Designing a nanobody against TFB5

The target is TFB5 from Oomycota, a small subunit of the general transcription and DNA repair factor IIH.

Target sequence: MPIVNKGVLVKCDPATKQYLLHLNETAVQHRFVIEDLDETHLFVVPDPKVIAFIEKKMDEWNEKNTYQPPTG

Starting nanobody: QVQLVESGGGLVQPGGSLRLSCAASGSTSSINEMGWYRQAPGEQRESVASMDKNGVTMYADSVKGRFTISRDNAKNTVALQMNSLKPEDTAVYYCHAVIIGPSYSLYYWGQGTQVTVSS

Modelled complex:
Amino acid sequence: MPIVNKGVLVKCDPATKQYLLHLNETAVQHRFVIEDLDETHLFVVPDPKVIAFIEKKMDEWNEKNTYQPPTG
Amino acid sequence: QVQLVESGGGLVQPGGSLRLSCAASGSTSSINEMGWYRQAPGEQRESVASMDKNGVTMYADSVKGRFTISRDNAKNTVALQMNSLKPEDTAVYYCHAVIIGPSYSLYYWGQGTQVTVSS
Repeated sequence: MPIVNKGVLVKCDPATKQYLLHLNETAVQHRFVIEDLDETHLFVVPDPKVIAFIEKKMDEWNEKNTYQPPTG
Repeated sequence: QVQLVESGGGLVQPGGSLRLSCAASGSTSSINEMGWYRQAPGEQRESVASMDKNGVTMYADSVKGRFTISRDNAKNTVALQMNSLKPEDTAVYYCHAVIIGPSYSLYYWGQGTQVTVSS
């Protein structure tokens, strides 16, 4: 069990988690993932700006998936 | 975003009482559950007490009858009244909050407050 008082736990579906991991690797300024726990859980830095960024990206991702047609 | 500010920890003799308080700020209307966890050195964090947005409470068996969780809805504050304290209650106590978004959940913890029960 990671030290949870040094971060925020994010629970989301596997596709959203992979999207966040992609953002973490391509983010220009800093990495935000502390630990990749399992398929649906990610432990991230508790910086309020980071949390707001992640929430915004997950909302955008969810809206895209709701409309996005299958492409194979 | 949620910020949790804890207070009320300290040193107390066995049989004594303490009251922990946790104030939430930020996006507090999104909070589905608030509660308290504790962690003693070398042990896993354990749930002590929680209250959901409907007022339903849960307590660990080890604290039932001695600890009481309560909420002040006007101030977005949850409190833990700890009576008849024992040495085994010694731990860092963490306030926690759960926020459920449209497609995700966020779990927040405070910085922790030390409770030490010792003569």

The site on the target combines a strand, V8 to K11, with neighboring loops and a helical face that includes I51, E55, M58, D59 and N62. The nanobody meets it mainly through its CDR3 loop. Numbering runs sequentially along each chain, without an antibody numbering scheme. All structures and outcomes here are computed, and none has been tested experimentally. Each round mutates the working design, the best nanobody so far, and is compared with it.

Round 1. If we introduce S103M and Y107W in CDR3, should we expect the binder to improve? Prediction: No, expect a steep decline. Binder S103 rests against target N62, while Y107 lies on target L9 and shares a backbone hydrogen bond with it. With both enlarged, no reliable bound structure emerges, and neither mutation can be singled out. Both are dropped.

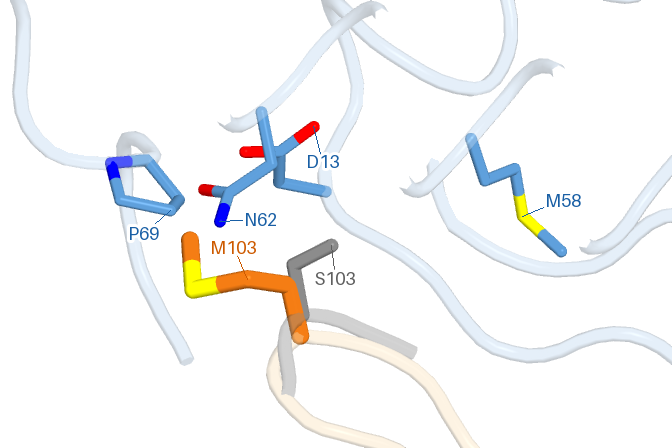
S103M near target D13, M58, N62 and P69, with the old side chain gray, the new one orange and target residues blue. Here and below, any dashes link polar atoms that lie close in one sampled model; some don't hold up in repeat predictions, and the text doesn't count them.

Round 2. Is there any binding penalty from Y104K with Y108S? Prediction: Yes, a heavy one. Binder Y104 hydrogen-bonds to target E55 and lies against E55 and M58, while Y108 touches target V8. The variant cannot be placed with confidence. Losing both aromatic rings may remove too much packing surface, and the tyrosines stay.

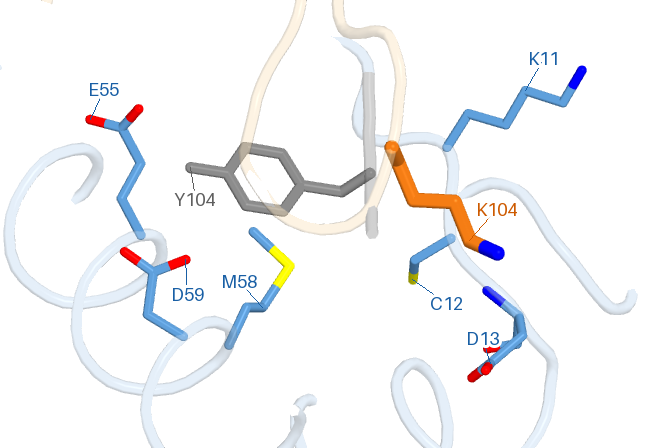
Y104K, laid onto the earlier design's pose, near target K11, E55, M58 and D59.

Round 3. With Y107D, would the binder hold the target more firmly? Prediction: No, far less firmly. The tyrosine covers target L9 and pairs with its backbone, whereas aspartate leaves the binding arrangement uncertain. Short, charged and poorly suited to strands, aspartate may undermine that pairing. Y107 stays.

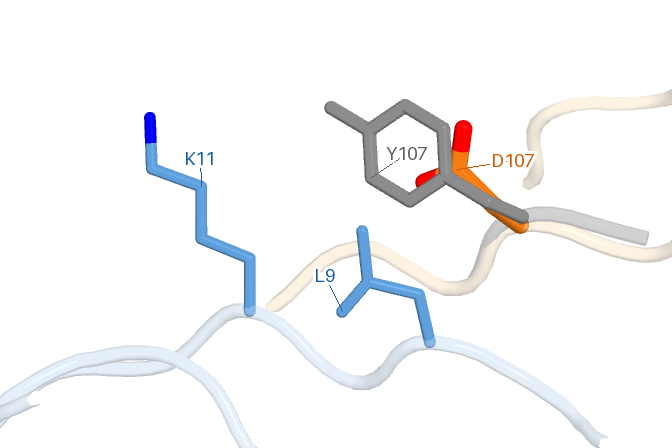
Y107D beside target L9 and K11.

Round 4. What impact do S105E and Y107E have on binding? Prediction: Negligible, most likely. Binder E105 keeps the serine's backbone hydrogen bond with target K11 and adds side-chain packing against it. E107 preserves both kinds of contact with target L9, perhaps because glutamate is longer and more at home in a strand than aspartate. A gain and a loss could also be cancelling. The pair is not kept.

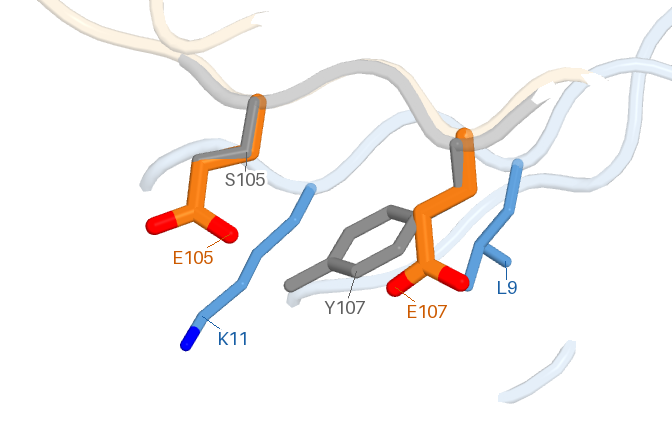
S105E and Y107E beside target L9 and K11.

Round 5. Should we expect S105F with L106I to improve the binder? Prediction: No, expect a sharp decline. Binder S105 pairs with target K11, and L106 nestles against target V8, V10 and E55. The variant has no dependable pose. Either the bulky ring or isoleucine's branch near the backbone could spoil the fit, and both are discarded.

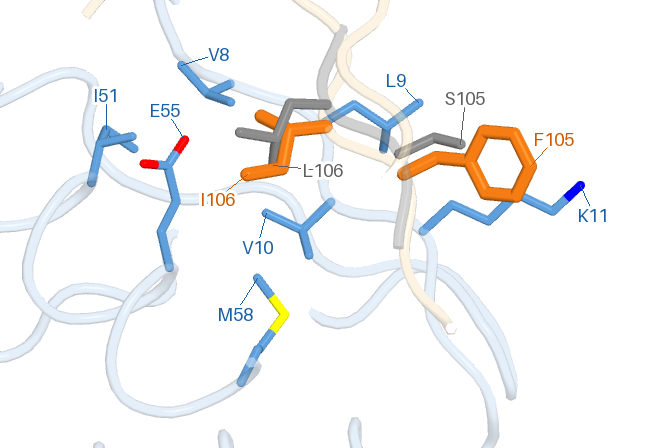
L106I and S105F near target V8, V10, K11 and E55.

Round 6. Do K53L and S105E carry a binding penalty? Prediction: None; they bring a bonus. Binder position 53, in CDR2, makes no lasting target contact as lysine or leucine. E105 again adds packing on target K11 to the backbone bond, and its negative charge should suit that lysine. This is a plausible source of the gain, but neither mutation is tested alone. Both enter the working design.

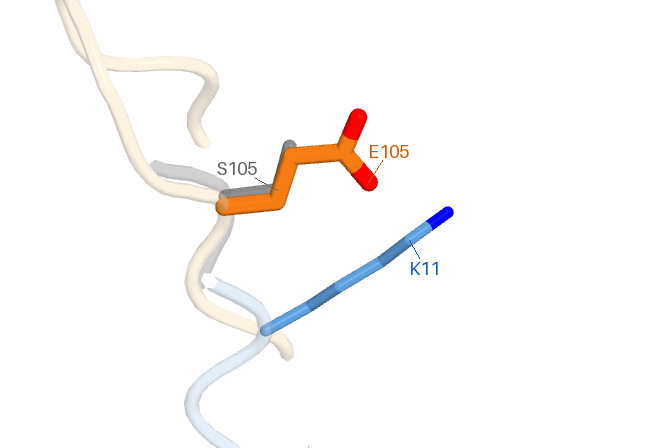
S105E beside target K11.

Round 7. Would Y104R with Y107E give a firmer hold? Prediction: No, a much weaker one. The tyrosines lie on the target's helix and strand respectively, and without them no convincing complex forms. Since E107 is tolerated alongside E105 in round 4, suspicion falls on R104, though this round does not isolate it. Neither is adopted.

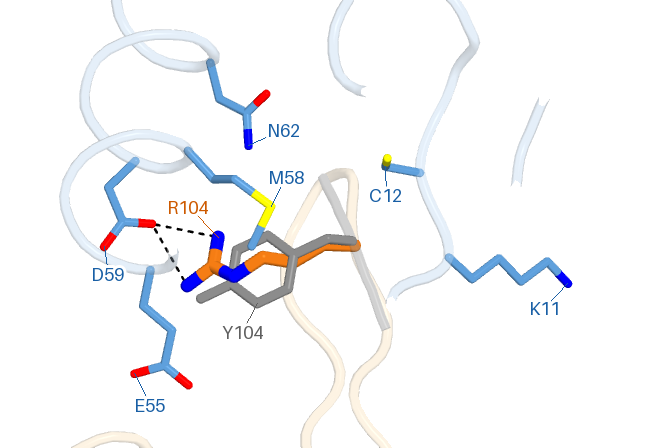
Y104R near target K11, E55, M58, D59 and N62.

Round 8. How does G101R in CDR3 affect binding? Prediction: Positively, most likely. The glycine has no stable contact with the target, whereas arginine reaches target D59 and forms a salt bridge. Binder S103 also gains a hydrogen bond to target N62. A long, positive side chain appears to suit this acidic stretch of helix, and R101 joins the working design.

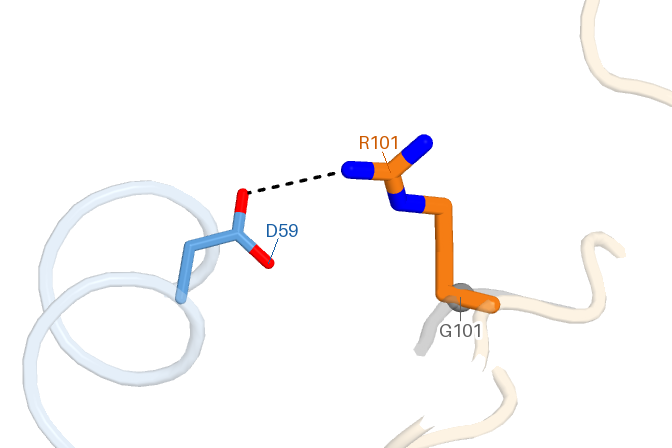
G101R beside target D59.

Round 9. If we introduce S103G, should the binder improve? Prediction: No, expect no meaningful change. Serine packs against and hydrogen-bonds to target N62, while glycine only grazes that area. Binder P102 picks up a backbone hydrogen bond to N62, and Y104 moves its hydrogen bond from target E55 to D59, where it also packs. These adjustments may offset the loss. S103 stays.

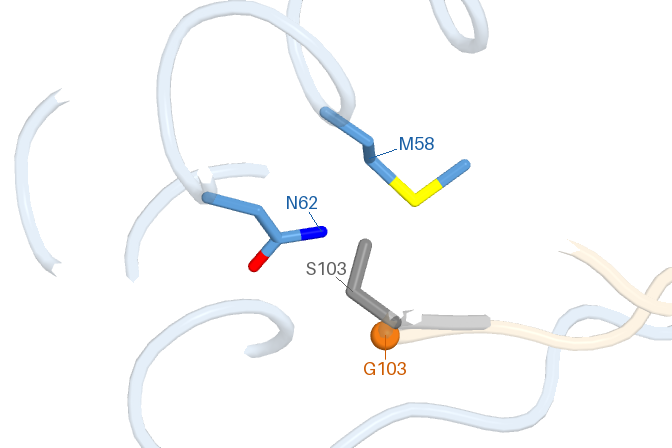
S103G near target M58 and N62.

Round 10. Is there a binding cost to I99T in CDR3? Prediction: None; it is a gain. Neither side chain stays in contact with the target, so any effect is probably indirect. Binder Q1 gains a backbone hydrogen bond to target E55, Y104 trades its bond to E55 for bonding and packing with D59, and S103 loses its bond to N62. Y104 shifts similarly without benefit in round 9, so the contacts do not fully explain the result. T99 is carried forward.

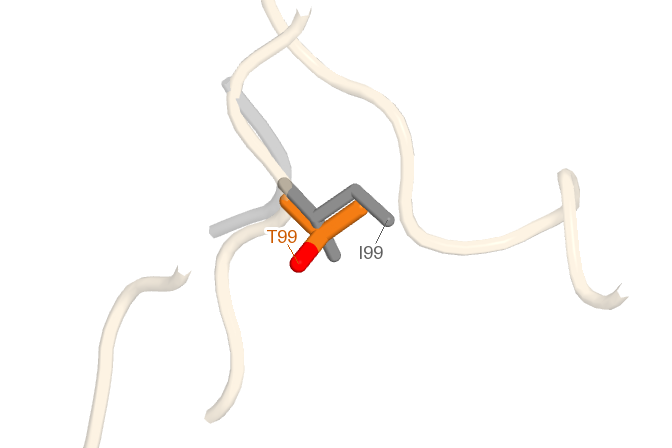
I99T, with no target residue close enough to be drawn.

Round 11. With G55R in its CDR2, would the nanobody hold on more firmly? Prediction: No, about as firmly as before. Neither glycine nor arginine engages the target from this position, so the added charge seems to have no partner. The working design is unchanged.

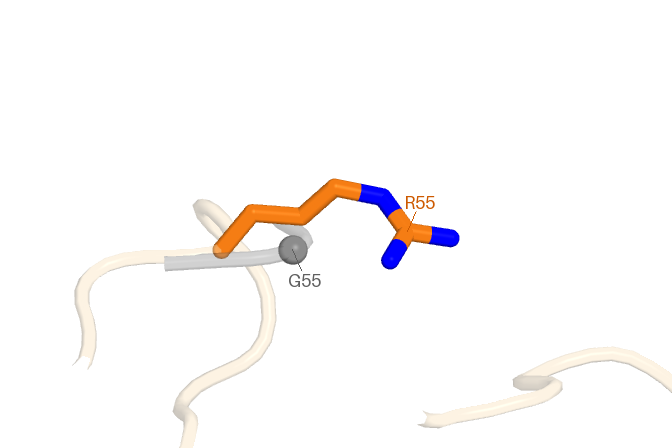
G55R, with no target residue near enough to show.

Round 12. What does L106N do to binding? Prediction: It is most likely very damaging. Leucine packs against target V8, V10 and E55. Asparagine keeps V8 and hydrogen-bonds to E55 but loses V10, and binder Y104 loses its contacts with target D59. A polar bond is apparently a poor exchange for filling this largely hydrophobic spot. L106 stays.

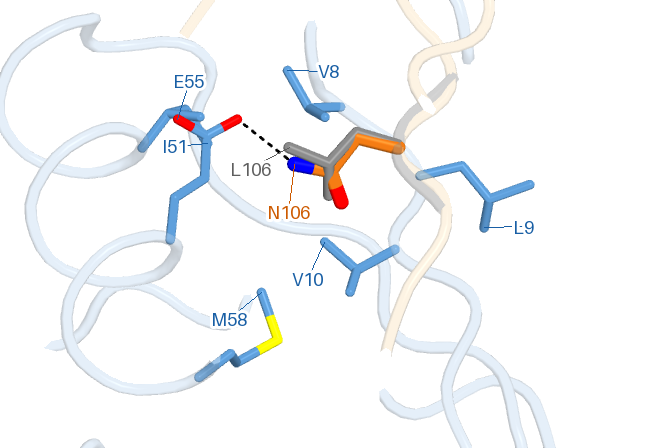
L106N near target V8, V10, I51 and E55.

Round 13. Should we expect an improvement from R101Y? Prediction: No, expect little change. The salt bridge with target D59 gives way to a hydrogen bond with target E55, and binder Y104 gains packing on target C12. A positive charge therefore seems optional here if the side chain can still reach one of the helix's acidic residues. R101 is retained.

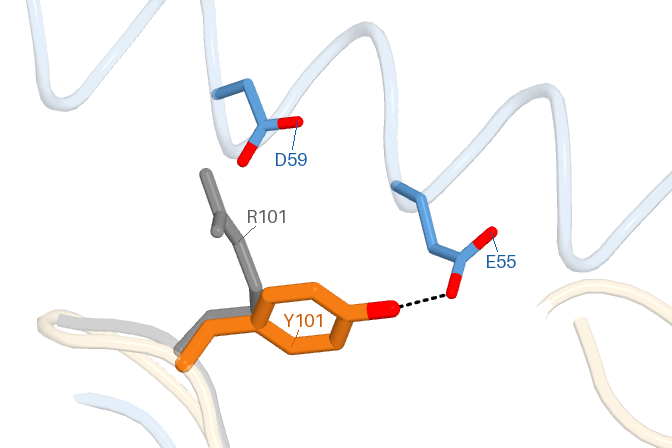
R101Y near target E55 and D59.

Round 14. Any binding penalty from Y107F? Prediction: None, and no bonus either. Like tyrosine in the working design, phenylalanine lies against target L9 and K11 and pairs with the L9 backbone. The hydroxyl appears to contribute little. Y107 remains.

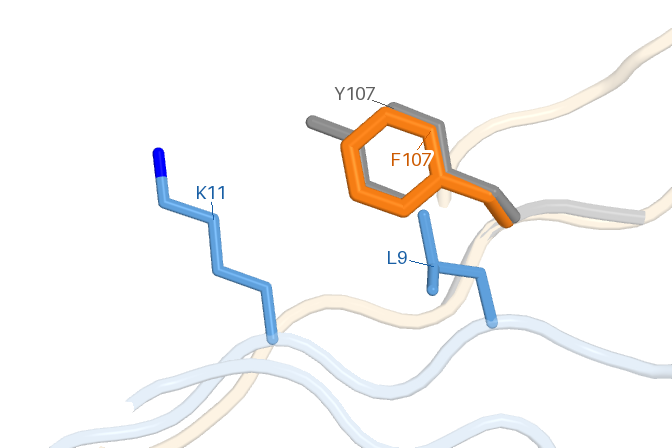
Y107F beside target L9 and K11.

Round 15. Would Y108I tighten the binder's hold? Prediction: No, it would loosen it. Tyrosine spans target V8 and I51, whereas isoleucine reaches only V8. Binder Y104 also leaves target D59 and bonds to E55 again. Hydrophobicity alone seems insufficient without the reach to bridge strand and helix, so Y108 stays.

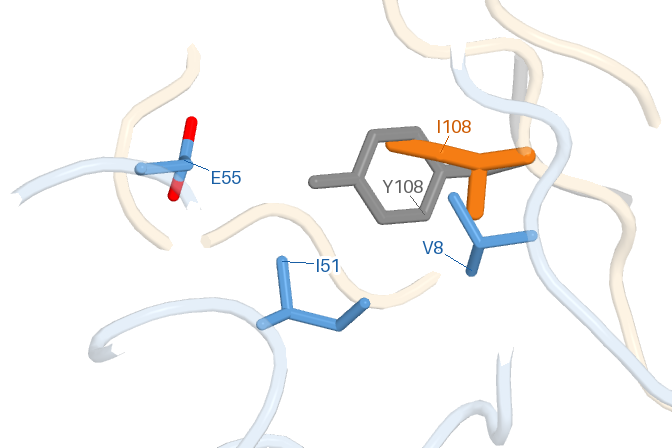
Y108I near target V8, I51 and E55.

Round 16. How do S103W and L106T together affect binding? Prediction: Very negatively, most likely. Tryptophan keeps the serine's contact with target N62 and adds T66, while binder Y104 gains target C12. Threonine, however, retains only V8 of leucine's partners, losing V10 and E55. The resemblance to round 12 points toward position 106, though tryptophan may share the blame. Both are dropped.

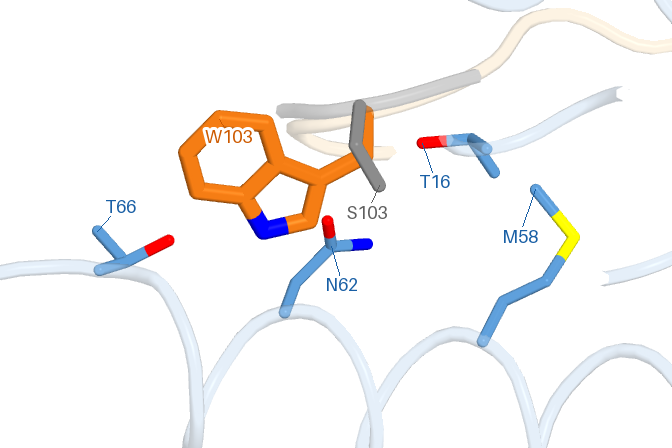
S103W near target T16, M58, N62 and T66.

The best design overall is the one from round 10, carrying K53L, I99T, G101R and S105E. It is predicted to bind far better than the starting nanobody, with a confidently modelled interface.

Final nanobody: QVQLVESGGGLVQPGGSLRLSCAASGSTSSINEMGWYRQAPGEQRESVASMDLNGVTMYADSVKGRFTISRDNAKNTVALQMNSLKPEDTAVYYCHAVTIRPSYELYYWGQGTQVTVSS

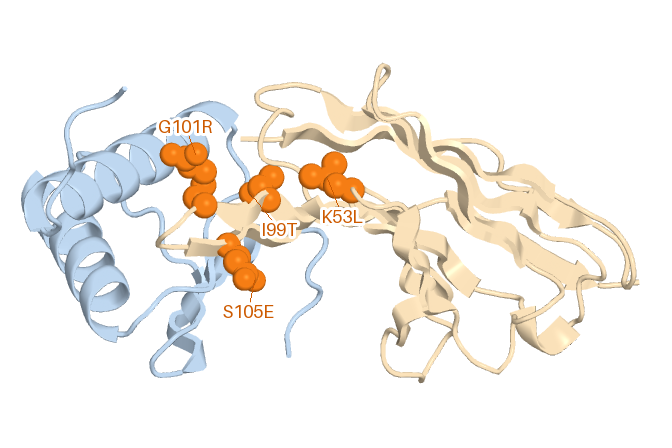
The final complex, with the target pale blue, the binder pale orange and side chains that differ from the start as orange spheres.

What does this target want from a binder? The predictions favor a CDR3 that pairs with the target's strand, through binder 105 at K11 and binder 107 at L9, while neighboring side chains pack toward the helix. That means leucine at 106 against target V8 and V10, and tyrosines at 104 against M58 and D59 and at 108 across V8 and I51. Tyrosine or phenylalanine serves at 107. The binder's framework adds support, with Q1 on the helical face and W109 on target V4 and L9.

Around this core, the predictions favor arginine or tyrosine at binder 101, reaching target D59 or E55, and threonine at 99. Glutamate at 105 suits target K11, although its benefit appears only together with K53L. Serine or glycine suffices at 103. They argue against aspartate at 107, polar replacements at 106 and a shorter side chain at 108. Positive residues at 104 and bulky ones at 103 also warrant caution, though these fare poorly only in paired mutations.